# Redesigning a nanobody against a Gloydius halys disintegrin

Target, from the zinc metalloproteinase/disintegrin of Gloydius halys: EAGEDCDCGAPANPCCDAATCKLRPGAQCAEGLCCDQCRFMKEGTICRMARGDDMDDYCNGISAGCPRNPFHA

Starting nanobody: QVQLVESGGGLVQAGGSLRLSCAASGFTDDNNVMGWYRQAPGKQRELVAAISRNGNTYYGDSVKGRFTISRGNAKNTVYLQMNSLSVEDTAVYYCARADLARASSGPEPEFDYWGQGTQVTVSS

Predicted structure:
Amino acid sequence: EAGEDCDCGAPANPCCDAATCKLRPGAQCAEGLCCDQCRFMKEGTICRMARGDDMDDYCNGISAGCPRNPFHA
Amino acid sequence: QVQLVESGGGLVQAGGSLRLSCAASGFTDDNNVMGWYRQAPGKQRELVAAISRNGNTYYGDSVKGRFTISRGNAKNTVYLQMNSLSVEDTAVYYCARADLARASSGPEPEFDYWGQGTQVTVSS
């Protein structure tokens, strides 16, 4: 239900096992710009498009969040 | 009860190779990211390489092309093959593990478990 948070995110999330409040077996993530169908997106997948400064941000393959990469010029 | 045990460190000549191993025991959840950090004296600890359960890999810029991380068949052991070593690779190498049952939406894994470290010394 939307009102209760688990360690894996909202219990209604299909990647979350509501009974245990943990990720389902085999799931790596439940939320994030680099999480797709409960799995990390591959390294190099664009997760934030550039806005006029020419550099997109890319998934690192091992986490669900989209890193900000200030070193890509 | 849970434990990460590194092995394979030692002294090696520049240009040489070493293979580090990390055995994980006592963990009840096999859904994890494991990786290797290193720390040279006076330097910040840095992520060298990491691998997820499904085989996605990450490498730090300073080791890309020279180091390879892999998992053993049983998925409880990770290896770091280190080739073309130089003096700058001298450090204590730590195995680290992030359990994924507590999902994170952050841009880096949350490594909660660490080994004791194994020394790698590269002589010129």
């Amino acid at each position: 239900e939307a009102g209760e948070d688990c360690d894996c995110g909202a219990p209604a999330n299909p990647c979350c096992d509501a009974a245990t409040c943990k990720l389902r077996p085999g799931a790596q993530c439940a939320e994030g710009l680099c999480c797709d169908q409960c799995r990390f997106m591959k390294e190099g997948t664009i997760c934030r498009m550039a806005r006029g400064d020419d550099m997109d941000d890319y998934c690192n393959g091992i986490s669900a969040g989209c890193p900000r990469n200030p070193f890509h010029a | 009860q849970v434990q990460l045990v590194e092995s394979g460190g030692g002294l090696v000549q520049a240009g040489g190779s070493l293979r580090l191993s990390c055995a994980a025991s006592g963990f009840t959840d096999d859904n994890n990211v494991m990786g290797w950090y290193r720390q040279a004296p006076g330097k910040q600890r840095e992520l060298v390489a990491a691998i997820s359960r499904n085989g996605n890999t990450y490498y730090g810029d300073s080791v890309k092309g020279r180091f390879t991380i892999s998992r053993g068949n049983a998925k409880n052991t990770v290896y770091l093959q280190m080739n073309s070593l130089s003096v700058e690779d001298t450090a204590v190498y730590y195995c680290a593990r992030a359990d994924l049952a507590r999902a994170s939406s952050g841009p880096e894994p949350e490594f909660d478990y660490w080994g004791q470290g194994t020394q790698v010394t590269v002589s010129s």

The site is made of target loops. It includes acidic Asp7, Glu31 and Glu43, polar Gln28 and Asn60, and nonpolar Cys16, Cys21, Leu23, Phe40 and Ile62. Numbering is sequential along each chain and follows no antibody scheme.

Nothing here was measured, and all structures and outcomes are computed. Each variant swaps binder residues in the working design, the best so far. At first this is the starting nanobody, which has no reliable placement on the target.

## S52A, S104D, S105T

Which way do these swaps shift affinity? Neither way; predicted affinity is about unchanged. Removing a hydroxyl in CDR2 and adding an acid and a methyl group in CDR3 leaves the placement uncertain, so there are no contacts to interpret.

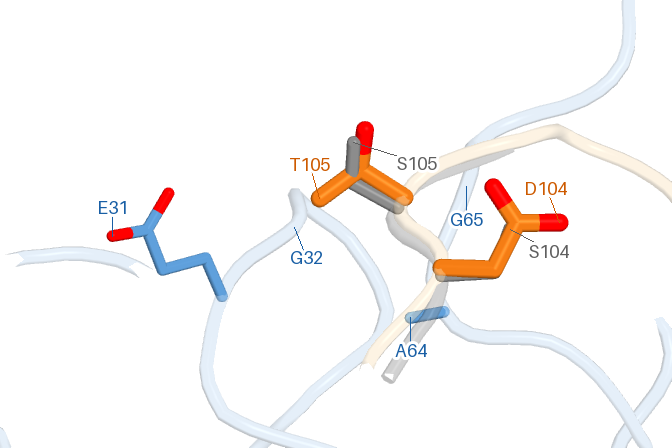
S105T and S104D near target Glu31 and Gly65, with old side chains gray, new ones orange and target residues blue. Only one of the repeated predictions is pictured each time, with dashes for its possible hydrogen bonds; some don't hold up in repeat predictions, and the text doesn't count them.

## R53Y, R102H

Does replacing these arginines reduce affinity? No, modelled affinity seems steady. In CDR3, His102 hydrogen-bonds to target Asp7, while Tyr53 in CDR2 only grazes target Gln28. These contacts bring no clear gain, and neither swap is kept.

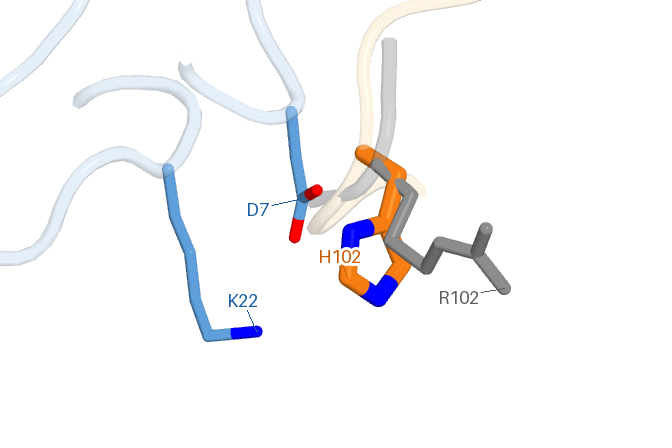
R102H with target Asp7 and Lys22.

## R102Y, G106S

Do these CDR3 swaps improve on the working design? Yes, predicted affinity is better. The binder now has a defined placement, with Tyr102 against target Lys22 and the Ser106 backbone bonded to that of target Gly65. Tyrosine may supply a packing surface, and replacing glycine may steady the loop, but their effects cannot be separated. Both are carried forward.

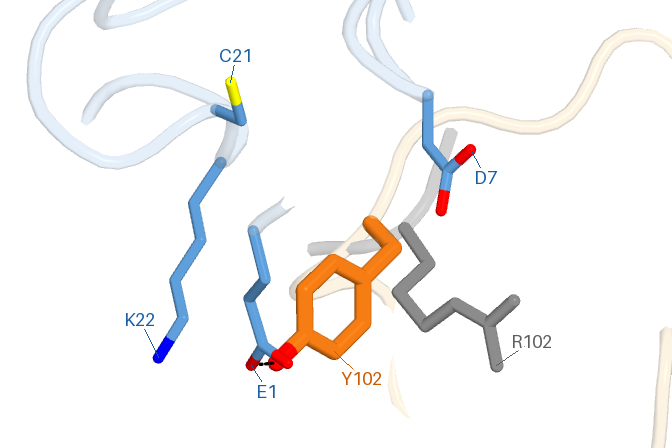
R102Y with target Asp7, Cys21 and Lys22.

## N56M, S106N

In which direction does this pair move affinity? Downward; it is expected to drop. In CDR2, Asn56 hydrogen-bonds to the backbone of target Phe40 and Gly61, whereas Met56 only rests on target Lys42. Binder position 106 keeps its backbone bond, so the lost amide at 56 is the likelier cause.

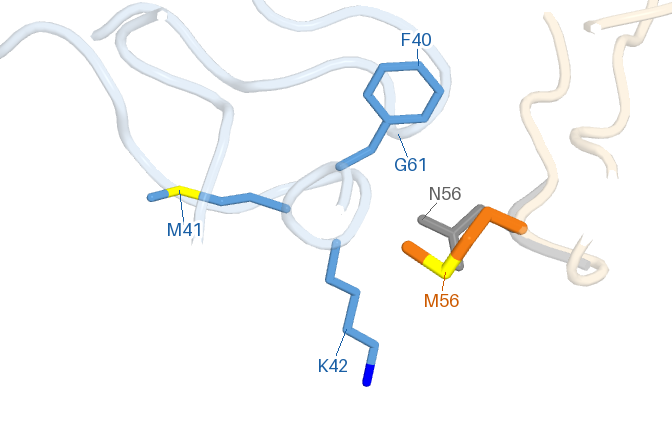
N56M with target Phe40, Lys42 and Gly61.

## V33Y, A101M, Y102V

Do these swaps weaken binding? Yes, predicted affinity falls sharply. The working design sets CDR1's Val33 on target Ile62, Ala101 along the backbone of target Leu23, and Tyr102 on target Lys22. The variant has no dependable placement. Crowding by the larger side chains is plausible, but no single swap can be blamed.

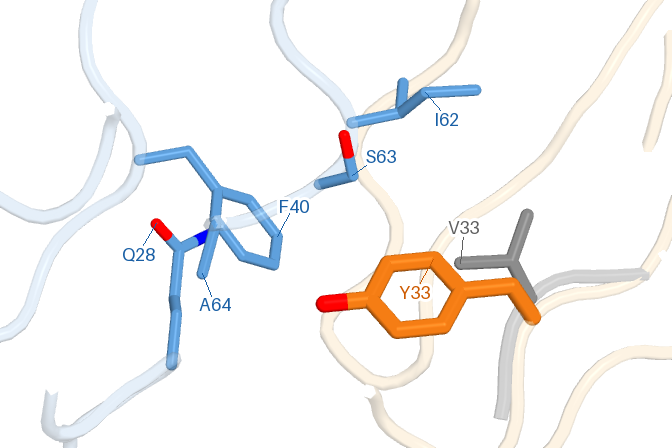
V33Y, with the old binder laid onto the new pose, near target Phe40 and Ile62.

## N54T, S105Q

Does this pair give better affinity? No, computed affinity is about equal, and neither swap is kept. In CDR2, Thr54 preserves asparagine's hydrogen bond to target Gln28. Binder Gln105 trades a backbone bond with target Gly65 for one to Asp7 and lies against target Glu31, apparently an even exchange.

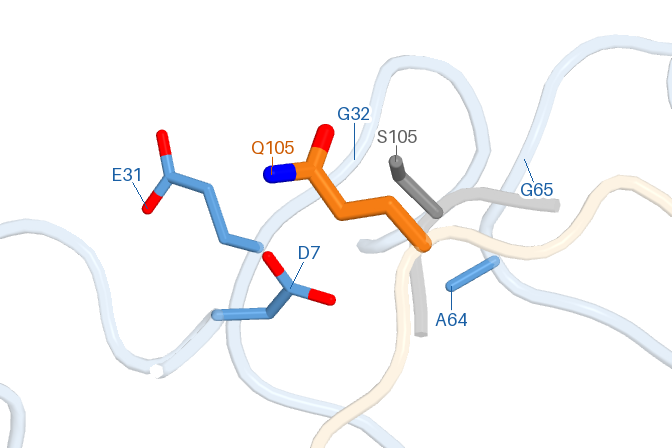
S105Q with target Asp7, Glu31 and Gly65.

## S52A, Y58H, A103R

Which way does affinity go here? Neither way in the prediction, so the working design stands. Binder Ala52 touches target Phe40 as serine does. In CDR2, His58 adds hydrogen bonds to target Glu43 and Asn60, and in CDR3, Arg103 makes a salt bridge with target Glu31. Lost backbone bonds at binder positions 101 and 105 may offset these gains.

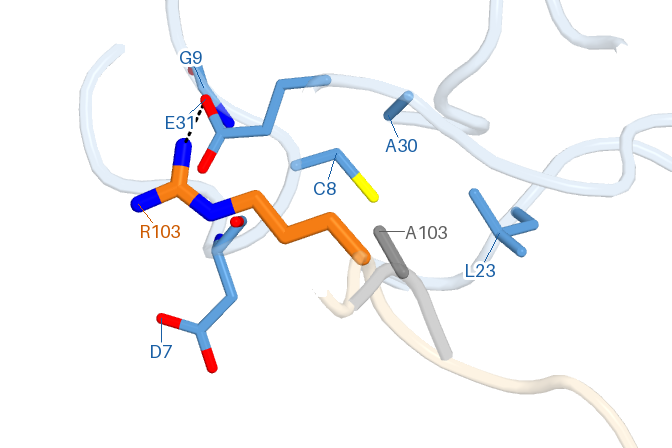
A103R with target Asp7, Cys8 and Glu31.

## N31M, Y58I, Y102F

Do these nonpolar replacements reduce affinity? Yes, modelled affinity decreases. In CDR1, Met31 loses asparagine's bond to the backbone of target Ala27. Binder Ile58 still packs, and Phe102 spreads onto target Cys8, Cys16 and Leu23, but binder Leu100 leaves target Gln28 and Phe40. Local gains seem to cost contacts elsewhere.

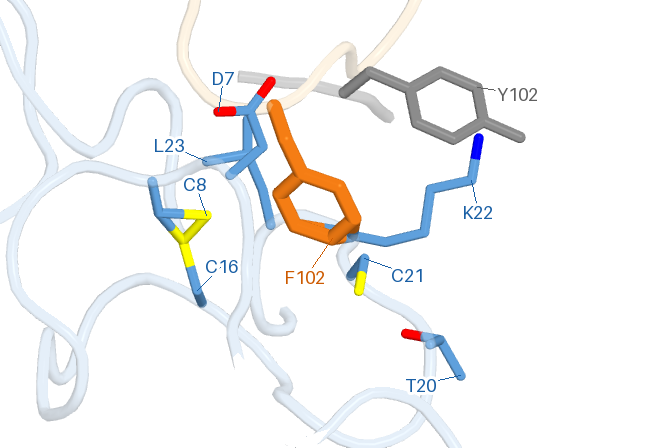
Y102F with target Cys8, Cys16, Lys22 and Leu23.

## A101D, S105H, P107A

Does this CDR3 variant bind more tightly than the working design? No, predicted affinity is poorer. Binder positions 101 and 107 keep their contacts, while His105 exchanges the backbone bond with target Gly65 for a bond to Glu31. That trade, the new charge or the loss of proline's rigidity could be responsible.

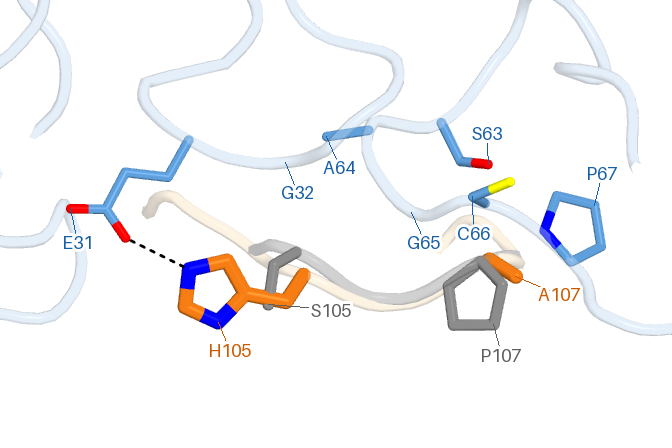
P107A and S105H with target Glu31, Gly65 and Pro67.

## R53S, A98K, S105T

In which direction do these swaps shift affinity? Upward; it is predicted to rise. Binder Thr105 keeps serine's backbone bond with target Gly65, adds hydrogen bonds to target Asp7 and rests against Asp7 and Glu31. A small hydroxyl side chain plausibly suits this acidic patch. Binder positions 53 and 98 make little contact before or after, though they could contribute indirectly. All three swaps enter the working design.

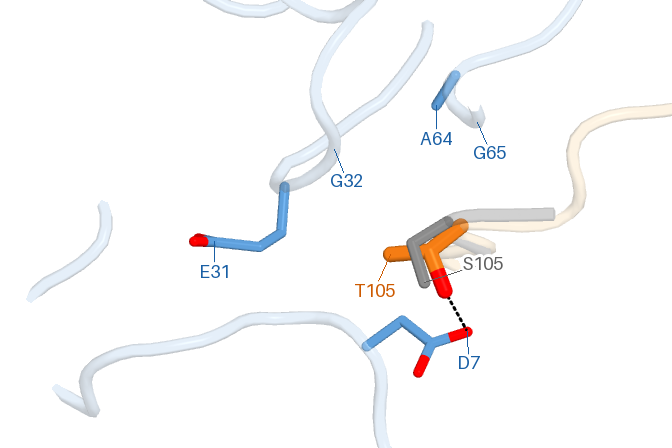
S105T with target Asp7, Glu31 and Gly65.

## Y58G, Y102V, T105S

Do these smaller side chains lower affinity? Yes, computed affinity decreases. Binder Gly58 gives up tyrosine's packing on target Glu43, Asn60 and Ile62. Binder Val102 no longer reaches target Lys22, nor Ser105 target Glu31. The combined loss of packing probably explains the drop.

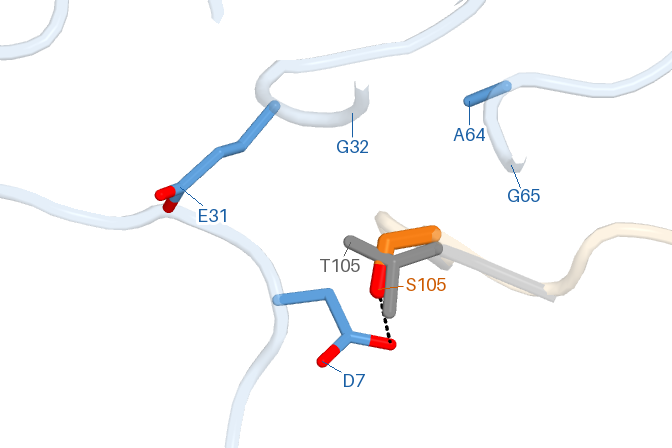
T105S with target Asp7, Glu31 and Gly65.

## N54E, S104W, E108T

Do these swaps give better affinity? No, it is expected to be poorer. Binder Glu54 gains a salt bridge to target Arg39, Trp104 reaches the target's N-terminus, and position 108 stays peripheral. However, hydrogen bonds from binder positions 54 and 56 to target Gln28 and Phe40 disappear, along with some packing on target Ile62, which may outweigh the gains.

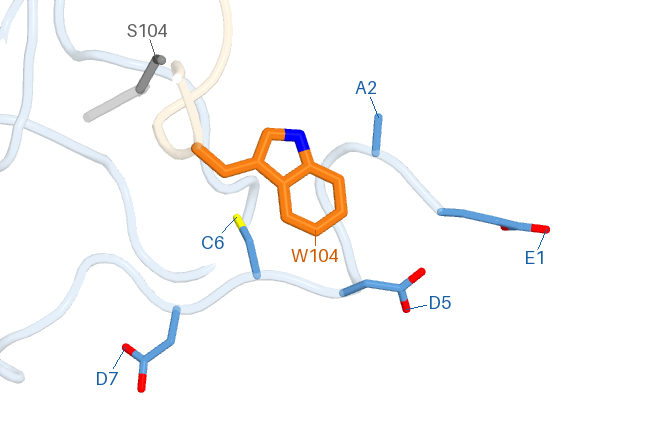
S104W with target Glu1, Asp5 and Cys6.

## A101P, Y102E

Which way does this pair move affinity? Downward, according to the prediction. Binder Pro101 keeps the backbone bond with target Leu23, but Glu102 only brushes target Cys21 and Lys22, where tyrosine packs. Binder Thr105 also loses its bond with target Gly65. An acid may be unwelcome so near the target's acidic N-terminal stretch.

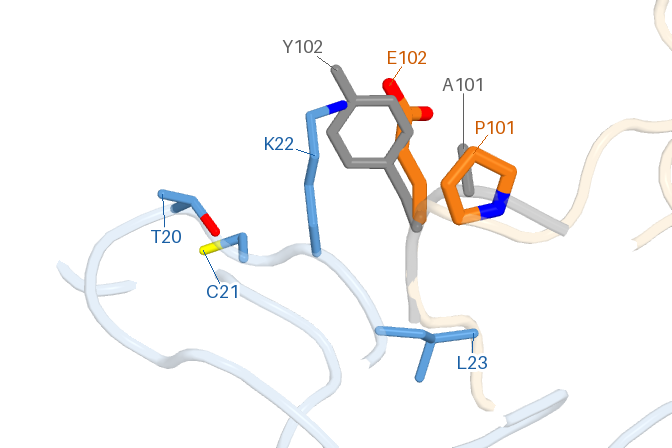
Y102E and A101P with target Cys21, Lys22 and Leu23.

## A103Y, S104K, P109L

Do these CDR3 swaps reduce affinity? Yes, predicted affinity falls. Binder Tyr103 reaches further than alanine and bonds to target Gly9 and Glu31. Binder Lys104 finds no lasting partner, and Leu109 stays on target Ile62. The added bulk may shift the binder, since its Val33 leaves target Ile62 and its Asn56 releases target Phe40.

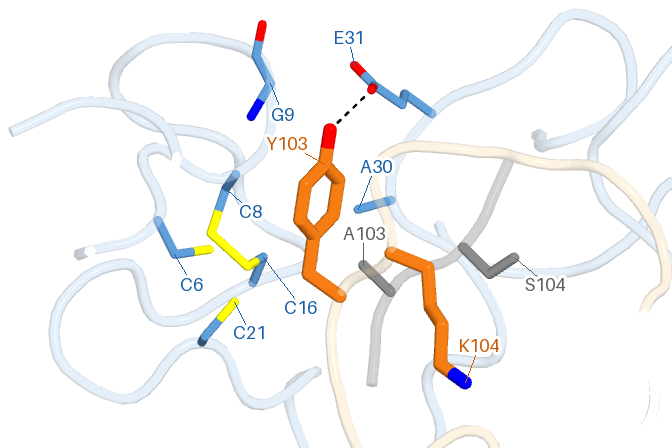
A103Y and S104K with target Cys16, Cys21 and Glu31.

## N54D, A103K, E108L

Does this variant improve on the working design? No, modelled affinity is poorer. Binder Asp54 and Lys103 form salt bridges with target Arg39 and Glu31, while Leu108 hardly engages. Binder positions 56, 103 and 105 lose bonds to the backbone of target Phe40, Cys21 and Gly65. Salt bridges, which compete with water, may not repay that loss.

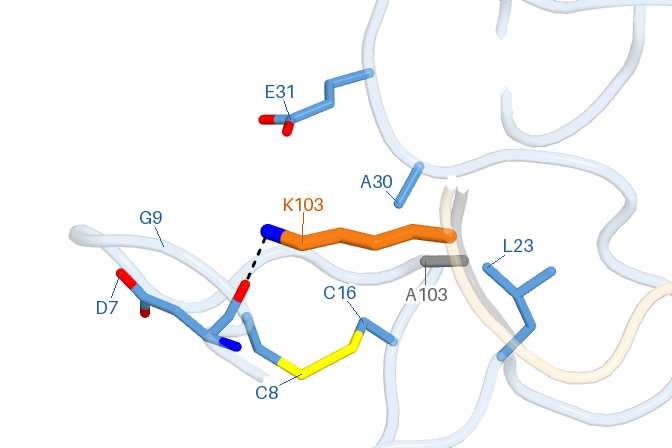
A103K with target Asp7, Ala30 and Glu31.

## T57Y, Y59Q

In which direction do these CDR2 swaps push affinity? Neither; it is expected to stay about level. Both positions only skim the target near Glu43, before and after, which probably explains their tolerance. The working design is unchanged.

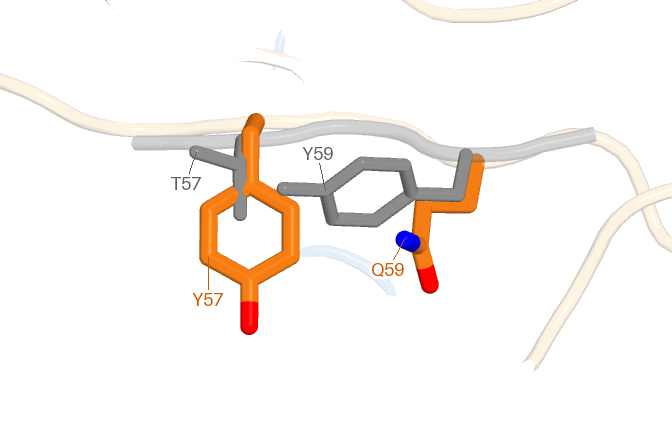
T57Y and Y59Q, with no target residue close enough to draw.

## N54E, A101Y, P107L

Do these swaps weaken binding? Yes, computed affinity decreases. Binder Glu54 again pairs with target Arg39, and Tyr101 bonds to target Lys22, but Leu107 loses proline's contact with target Pro67. Binder Asn56 also releases the backbone of target Phe40 and Gly61, and Thr105 that of target Gly65, which may be the greater cost.

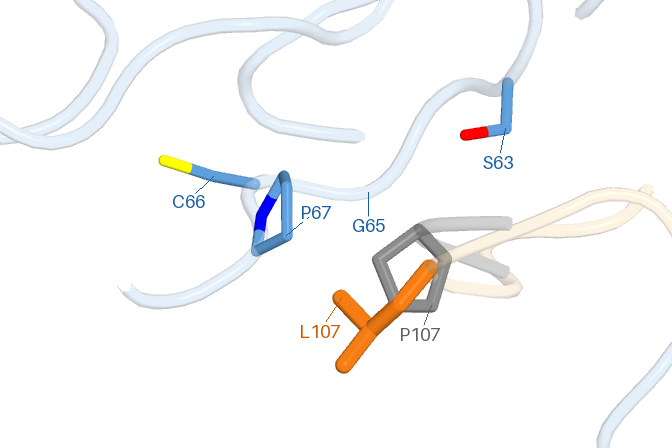
P107L with target Gly65, Cys66 and Pro67.

## Y102K, T105S

Does this pair give better affinity? No, predicted affinity is about equal, and neither swap is kept. Binder Lys102 loses tyrosine's packing, while Ser105 loses target Glu31 but keeps the bonds to target Asp7 and Gly65. New packing of binder Ala103 on target Cys16 and Leu23 may compensate. A ring at 102 thus appears dispensable here.

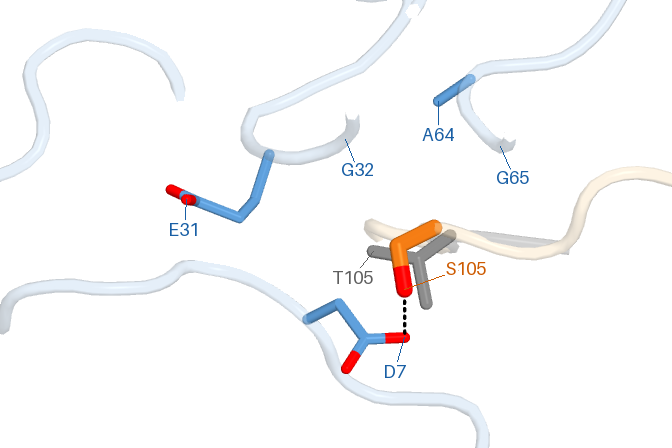
T105S with target Asp7, Glu31 and Gly65.

## Y58H, A101T, A103V

Which way do these swaps shift affinity? Upward, though the predicted rise is slight. Binder Val103 keeps alanine's backbone bond with target Cys21 and adds nonpolar contact with target Cys16, Leu23 and Ala30. Binder His58 retains tyrosine's packing and bonds to target Glu43 and Asn60, while Thr101 holds the backbone bond with target Leu23. The gain may come from adding contacts without sacrificing backbone bonds. All three swaps are kept.

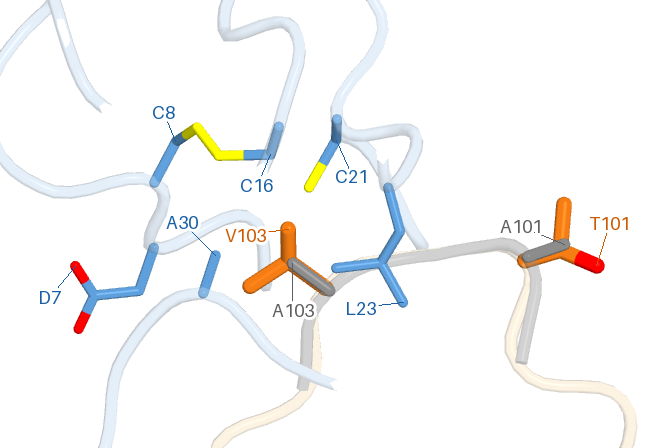
A103V and A101T with target Cys16, Cys21, Leu23 and Ala30.

## R53S, Y58H, A98K, A101T, R102Y, A103V, S105T and G106S together

The best design overall: QVQLVESGGGLVQAGGSLRLSCAASGFTDDNNVMGWYRQAPGKQRELVAAISSNGNTHYGDSVKGRFTISRGNAKNTVYLQMNSLSVEDTAVYYCARKDLTYVSTSPEPEFDYWGQGTQVTVSS

It is predicted to bind far better than the starting nanobody, with moderate confidence in the modelled interface.

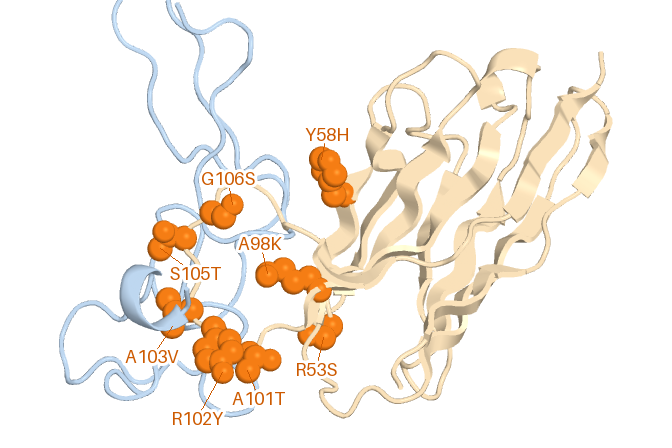
The whole final complex, with the target pale blue, the binder pale orange and side chains that differ from the start as orange spheres.

The predictions favor a binder that hydrogen-bonds to the exposed backbone of the target's loops. CDR3 positions 101, 103 and 105 to 107 pair with the target at Leu23, Cys21, Gly65, Asn60 and Ser63. The amides of binder Asn31 and Asn56 reach the backbone of target Ala27 and of Phe40, Met41 and Gly61, respectively. Nonpolar support comes from binder Val33, Ala50 and Pro109 on target Ile62, and from binder Leu100 on target Phe40.

Because every variant combines swaps, side-chain preferences are inferences. On the binder, the predictions lean toward a neutral polar residue at 54, histidine or tyrosine at 58, tyrosine at 102 (with lysine tolerated), a compact nonpolar residue at 103, small hydroxyl side chains at 105 and 106, and proline at 107. They disfavor variants with acids at 54 or 102, tyrosine at 33 or 103, or methionine in place of the amides at 31 and 56. Above all, they give no reward for salt bridges or extra bulk gained at the expense of bonds to the target's backbone.